Mutating a minibinder against a Rubritalea DUF218 protein

The target was a DUF218 domain-containing protein from Rubritalea, and the binder was a three-helix miniprotein of 64 residues.

Target sequence, possibly one domain of the protein: MSVSLLLLFFYASWQVWDINRIGFSDDGGKADCAIVLGAAAYHTKPSPVFQARIDHAIKLYKEGRVTKVLLTGGYGENAKFSESEVALQYCKKKGVPEKDILTEKESQTTQQNIIEAEKLMLQNGLKSALLVSDPWHLKRALAMTQKHGVEAEPSATQTSMYRSEKNQWGFLLRELYYLHVWRLAGE

Starting binder: MPPEPDPTDADAMEAYWEALTGDPTLSEAQAQLRYAEVQARSRTHPDETPEEDYEILRELVAAE

Predicted structure:
Amino acid sequence: MSVSLLLLFFYASWQVWDINRIGFSDDGGKADCAIVLGAAAYHTKPSPVFQARIDHAIKLYKEGRVTKVLLTGGYGENAKFSESEVALQYCKKKGVPEKDILTEKESQTTQQNIIEAEKLMLQNGLKSALLVSDPWHLKRALAMTQKHGVEAEPSATQTSMYRSEKNQWGFLLRELYYLHVWRLAGE
Amino acid sequence: MPPEPDPTDADAMEAYWEALTGDPTLSEAQAQLRYAEVQARSRTHPDETPEEDYEILRELVAAE
Repeated sequence: MSVSLLLLFFYASWQVWDINRIGFSDDGGKADCAIVLGAAAYHTKPSPVFQARIDHAIKLYKEGRVTKVLLTGGYGENAKFSESEVALQYCKKKGVPEKDILTEKESQTTQQNIIEAEKLMLQNGLKSALLVSDPWHLKRALAMTQKHGVEAEPSATQTSMYRSEKNQWGFLLRELYYLHVWRLAGE
Repeated sequence: MPPEPDPTDADAMEAYWEALTGDPTLSEAQAQLRYAEVQARSRTHPDETPEEDYEILRELVAAE
């Protein structure tokens, strides 16, 4: 095996290890709020991925690990309801009081989810967060919280909708791609 | 099966969703998949691809 292939293999292996290290590093601690990163919604229903994120935040809230749930995600092109509006109705149906839910409807990207969540935190005197997403998304999302000075610890969904090897590899490769694009271009 | 609407027409998309969810022959996963196939032309979250949700929905439907 050539030196170049060995270096690529080592780099790829280290990236996979680091994604898993970060994604599964939840130590059970508390924070002021849970930040739910936006994901697809189909009219009035969260996608399976988004539902898993919202369910985890509801669990954190009901366990007393957070006192507020911050729902992020704006309008998809031509969507009638924002991702956060869909998530709000889902949380209310699951018994989270509306007074403990904060929403923003402006974000279109993961970085914008973080920027808008920071605004909500500042407006409401919230200083620390549990960042809620799929385990393999958390490396990129946590890096964004660090860049924007948001004090956040990762808290991954425990019910992953990425069940097949095909979907897991696809998700992993796309997360690595977007992480490197974001580091190079800031997007 | 209702005809696929123009995804830029919010009223047509709402009517499409109501037709899909009102069809007793479709499961919730099937309804979501058909809606997602039309909505994918009108992307949300460009740094998270709808392809991941699409493949997850296909797997859920296949498991039924």

The target's site combined loops around Y42, N78 and Y162 with helical residues including P48, V49, F171, R174 and E175. All effects described here were calculated from the interfaces of predicted structures, and none was measured. Each variant was made from, and compared with, the best design so far, called the parent. Residues below are the binder's unless identified as the target's.

The mutation S42→G, at the end of helix 2, was predicted to boost binding greatly. Serine had only grazed target E77 and N78, whereas glycine made a backbone hydrogen bond to target N78, and the H45 backbone gained one to target E77. Glycine's flexibility probably let the chain settle against this target loop. The variant became the parent.

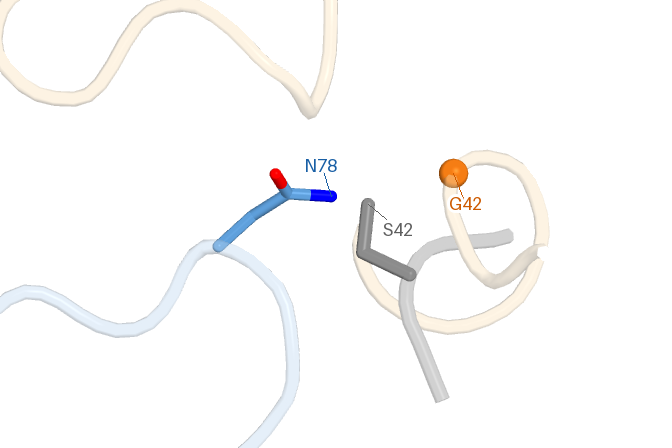
S42→G near target N78, with the old binder overlaid on the new pose, the old side chain gray, the new residue orange and the target's residues blue. The close-ups each come from a single predicted structure, whose polar contacts are dashed; the text counts only contacts that most of the models share.

E14→D/E52→W was computed to be strongly unfavorable. In helix 1, D14 kept the salt bridge to target K80. In helix 3, E52 had rested against target Y162 and paired with target R174, but tryptophan merely brushed target K166, N167 and G170. That loss made position 52 the likelier cause, though neither mutation was tested alone.

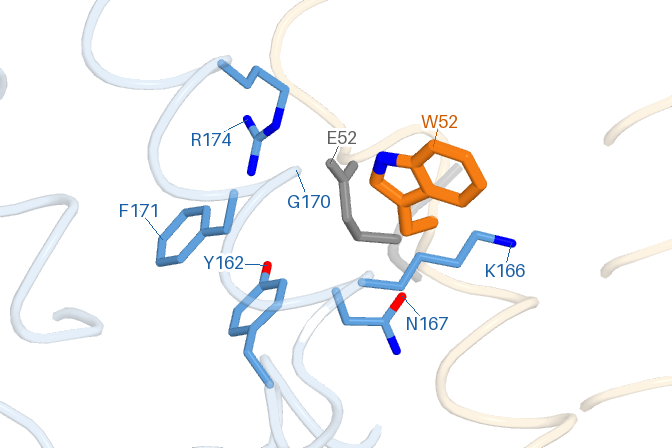
E52→W among target Y162, N167, G170, F171 and R174.

With A36→L in helix 2, predicted affinity was much lower. Both side chains lay against target Y42, but elsewhere E48 lost its hold on target T109 and T110. The larger leucine may have nudged the binder enough to disturb those contacts.

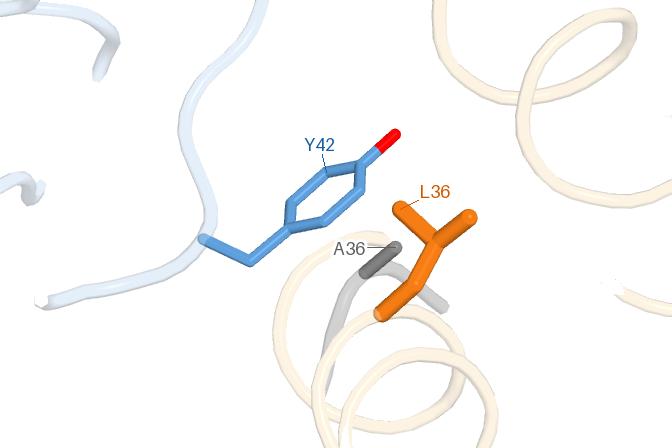
A36→L beside target Y42.

E52→L/Y54→K, both in helix 3, was expected to help. Leucine gave up the salt bridge to target R174 and nestled against target Y162, G170 and F171, while W17 gained contact with target Y42. Position 54 had no lasting target contact before or after, so the gain plausibly came from matching a hydrophobic side chain to aromatic rings. Both mutations were carried forward.

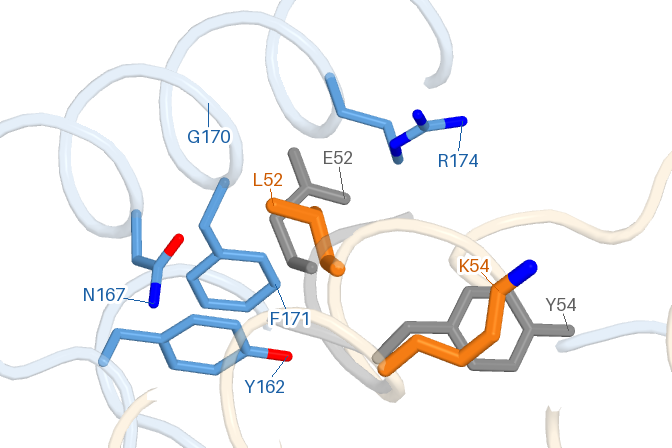
E52→L/Y54→K with target Y162, G170, F171 and R174.

P50→S/L60→R was computed to be favorable. Neither residue at position 50 engaged the target consistently, and arginine only skimmed target P48, where leucine had packed against target P48 and M161. These local contacts did not explain the gain. It may have arisen indirectly, since D11 now formed a salt bridge with target K80 and Q39 hydrogen-bonded to the backbone of target A41. This variant took over as parent.

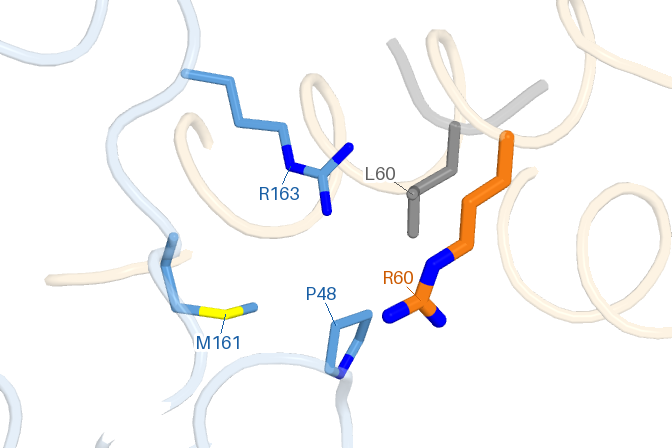
L60→R near target P48, M161 and R163.

R43→Q/E59→A left predicted affinity about the same, and the parent was retained. Glutamine loosened the contact with target E77, while position 59 touched the target only lightly in either form. A new hydrogen bond from E55 to target N167 may have offset any loss.

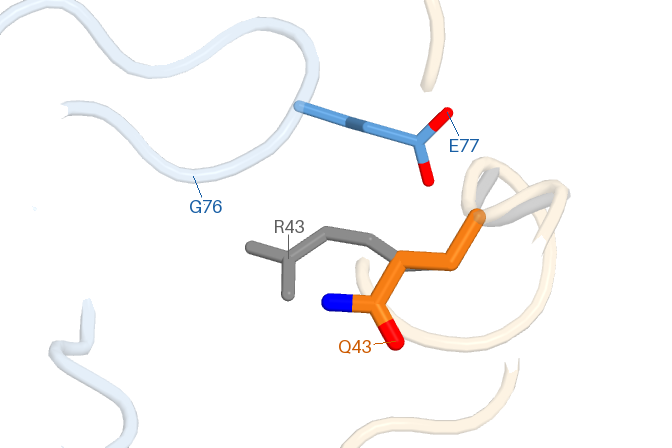
R43→Q next to target G76 and E77.

L57→R, in helix 3, was predicted to diminish binding severely. Leucine had sat against the rings of target Y42 and P48, and with arginine the binder could not be placed reliably. A charged group probably suited this hydrophobic patch poorly.

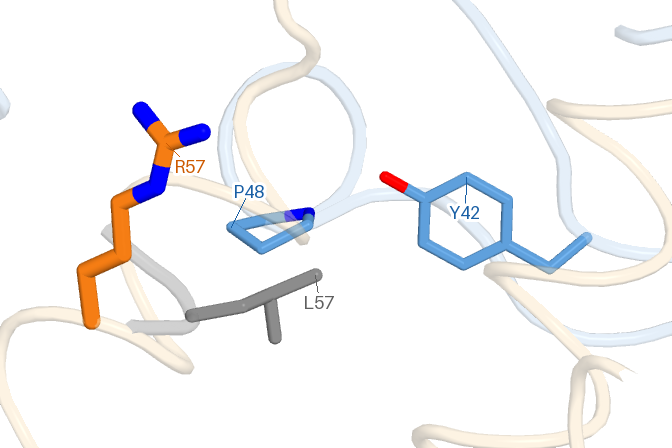
L57→R overlaid on the parent's pose, with target Y42 and P48.

For D53→Q/I56→T, also in helix 3, predicted affinity was far lower. Aspartate had hydrogen-bonded to target S47 and the backbone of target V49, whereas the longer glutamine bonded to the backbone of target A40. Position 56 moved from target P48 to target Y162. The whole binder shifted, and W17 lost contact with target Y42. The original pair probably helped seat the helix, although their contributions could not be separated.

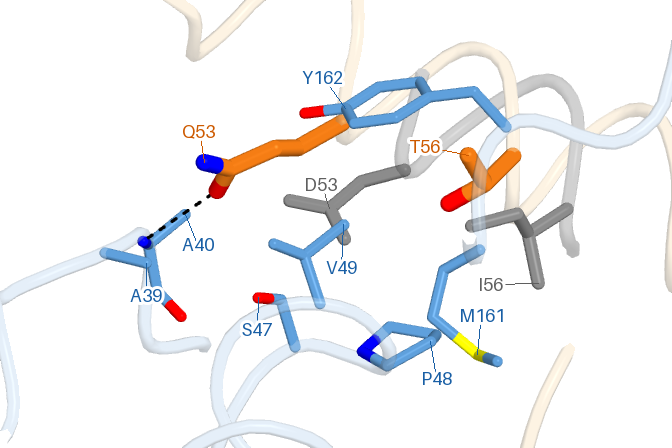
D53→Q/I56→T with target A40, S47, P48, V49 and Y162.

The loop mutations R43→K/T49→S were computed to be roughly neutral and were not kept. Lysine still leaned on target E77, and serine on target V49, as might be expected of such conservative replacements.

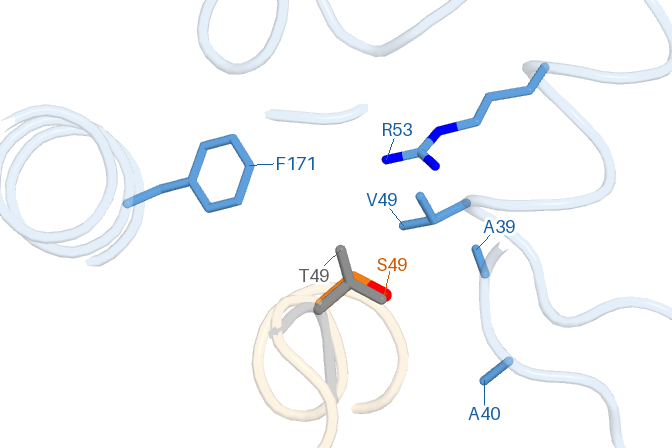
T49→S near target A39, A40 and V49.

Q39→V/L52→V was expected to hurt. Valine at position 39 lacked glutamine's hydrogen bond to the backbone of target A41, and nearby G42 and R43 let go of target N78 and E77. At position 52, valine kept target V49 and gained target M161 but lost target Y162, N167 and F171, perhaps for lack of reach. Either mutation could have been responsible.

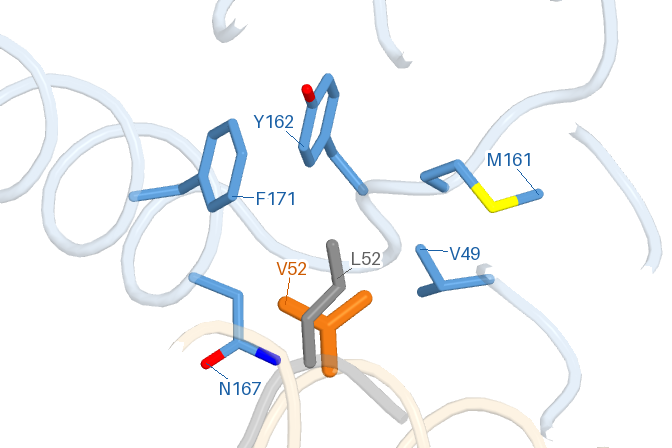
L52→V among target V49, M161, Y162, N167 and F171.

Y35→G, in helix 2, was computed to be highly unfavorable. Tyrosine had packed against target Y42 and H43, and glycine offered nothing in its place. W17 and Q32 also lost contact with target K45. Besides removing the ring, a glycine in mid-helix may have weakened the helix itself.

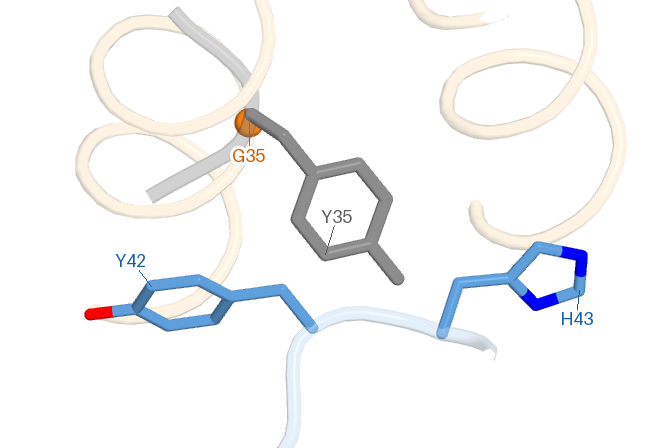
Y35→G beside target Y42 and H43.

Predicted affinity was much lower with L57→N. The model gave no trustworthy placement for this variant, so its new contacts were unknown. Asparagine is close to leucine in size, which suggested that here, as with arginine, the trouble was polarity against target Y42 and P48.

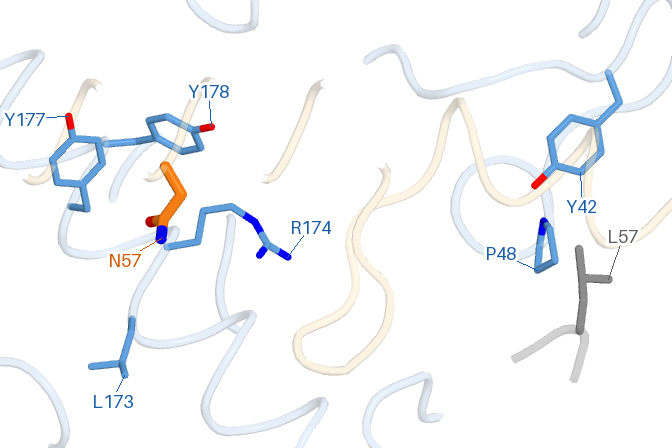
L57→N superimposed on the parent's pose, with target Y42, P48, R174 and Y178.

A10→S/L52→E was predicted to diminish binding. Position 10 traded packing against target K80 for a glancing contact with target N78. Glutamate at position 52 still reached target Y162 and F171 but brought its negative charge close to target E175. Repulsion was a plausible cause, consistent with the earlier gain when leucine came in, though S10 may have contributed.

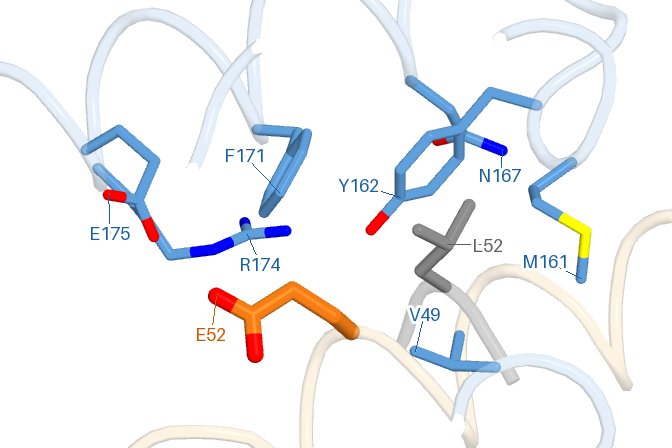
L52→E with target Y162, F171, R174 and E175.

T49→S alone was expected to make little difference. Serine stayed against target V49 and added a hydrogen bond to the backbone of target A40, while Q32 lost contact with target K45. The added bond brought no evident net benefit, and the parent stayed.

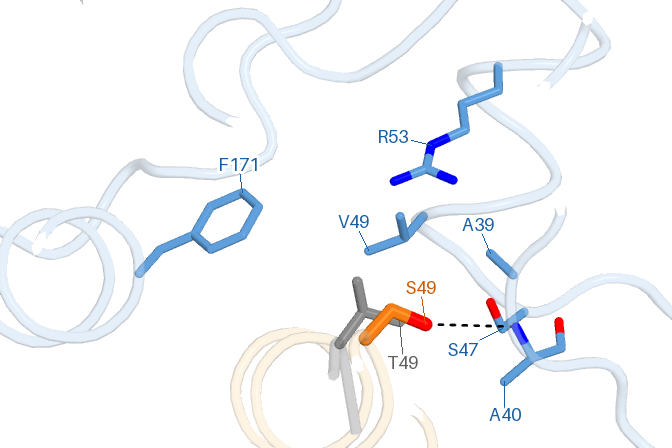
T49→S alongside target A40, S47 and V49.

A10→R/D11→Y, in helix 1, was computed to be about neutral and was set aside. Both positions lost their contacts with target K80, including the D11 salt bridge. Either these contacts mattered little, or a new salt bridge between E59 and target R163 compensated.

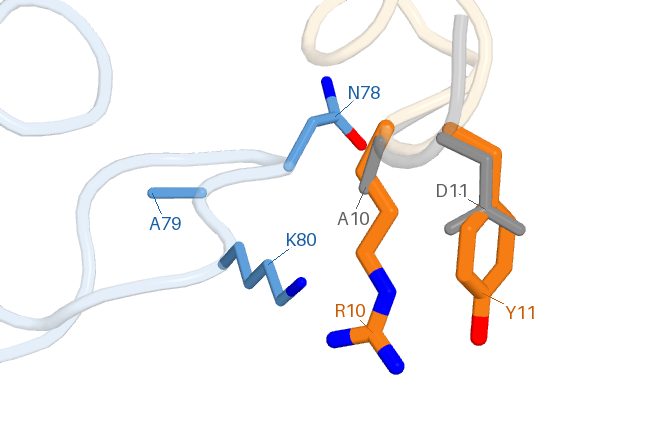
A10→R/D11→Y near target N78, A79 and K80.

With Q39→D/E48→Y, predicted affinity was lower. Tyrosine exchanged glutamate's salt bridge to target R140 for hydrogen bonds and packing with target H137 and E175. Aspartate lost the bond to the backbone of target A41, and G42 and R43 again released target N78 and E77. The same losses had accompanied valine at position 39, hinting that glutamine helped position this stretch, although neither variant isolated it.

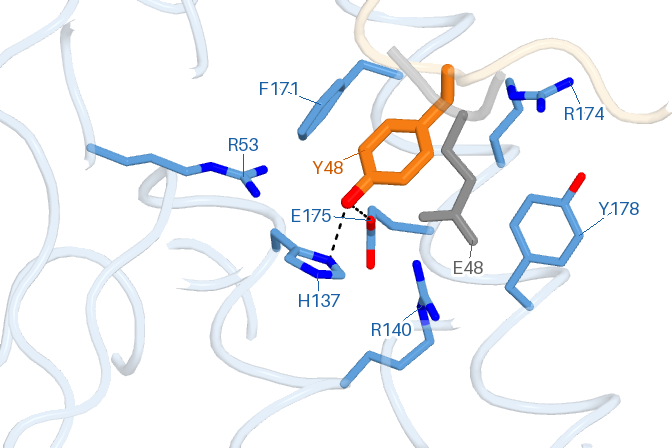
E48→Y among target H137, R140, F171, R174, E175 and Y178.

The best design overall carried S42→G/P50→S/E52→L/Y54→K/L60→R. Its predicted affinity was far higher than that of the starting binder, and its interface was modelled with confidence.

Final binder: MPPEPDPTDADAMEAYWEALTGDPTLSEAQAQLRYAEVQARGRTHPDETSELDKEILRERVAAE

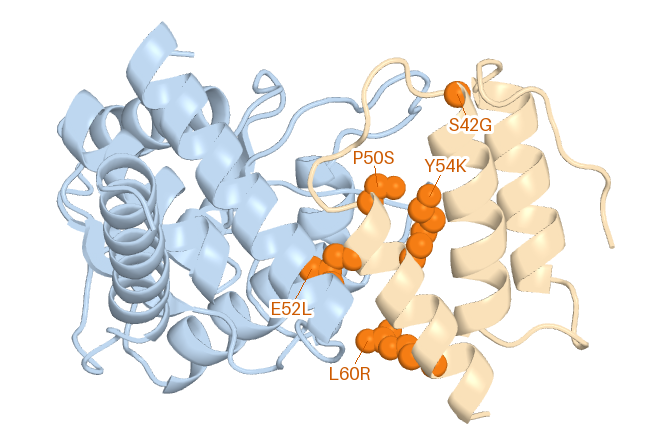
The final complex, with the target pale blue, the binder pale orange and side chains that differ from the start as orange spheres.

The predictions favored a binder that surrounded target Y42, H43 and P48 with an aromatic ring at position 35, a small side chain at 36 and a hydrophobic one at 57. Against target E77 and N78 they favored glycine at binder position 42, the only gain traced to a single mutation. Paired mutations more tentatively supported leucine at 52 against target Y162 and F171, glutamine at 39 and aspartate at 53 for hydrogen bonds to the target backbone, and isoleucine at 56 against target P48.

Positions 10, 11, 43, 49 and 59 each tolerated some change. The predictions argued against polar residues at 57, added bulk at 36 and removal of the ring at 35, and probably against a very large, short or acidic side chain at 52.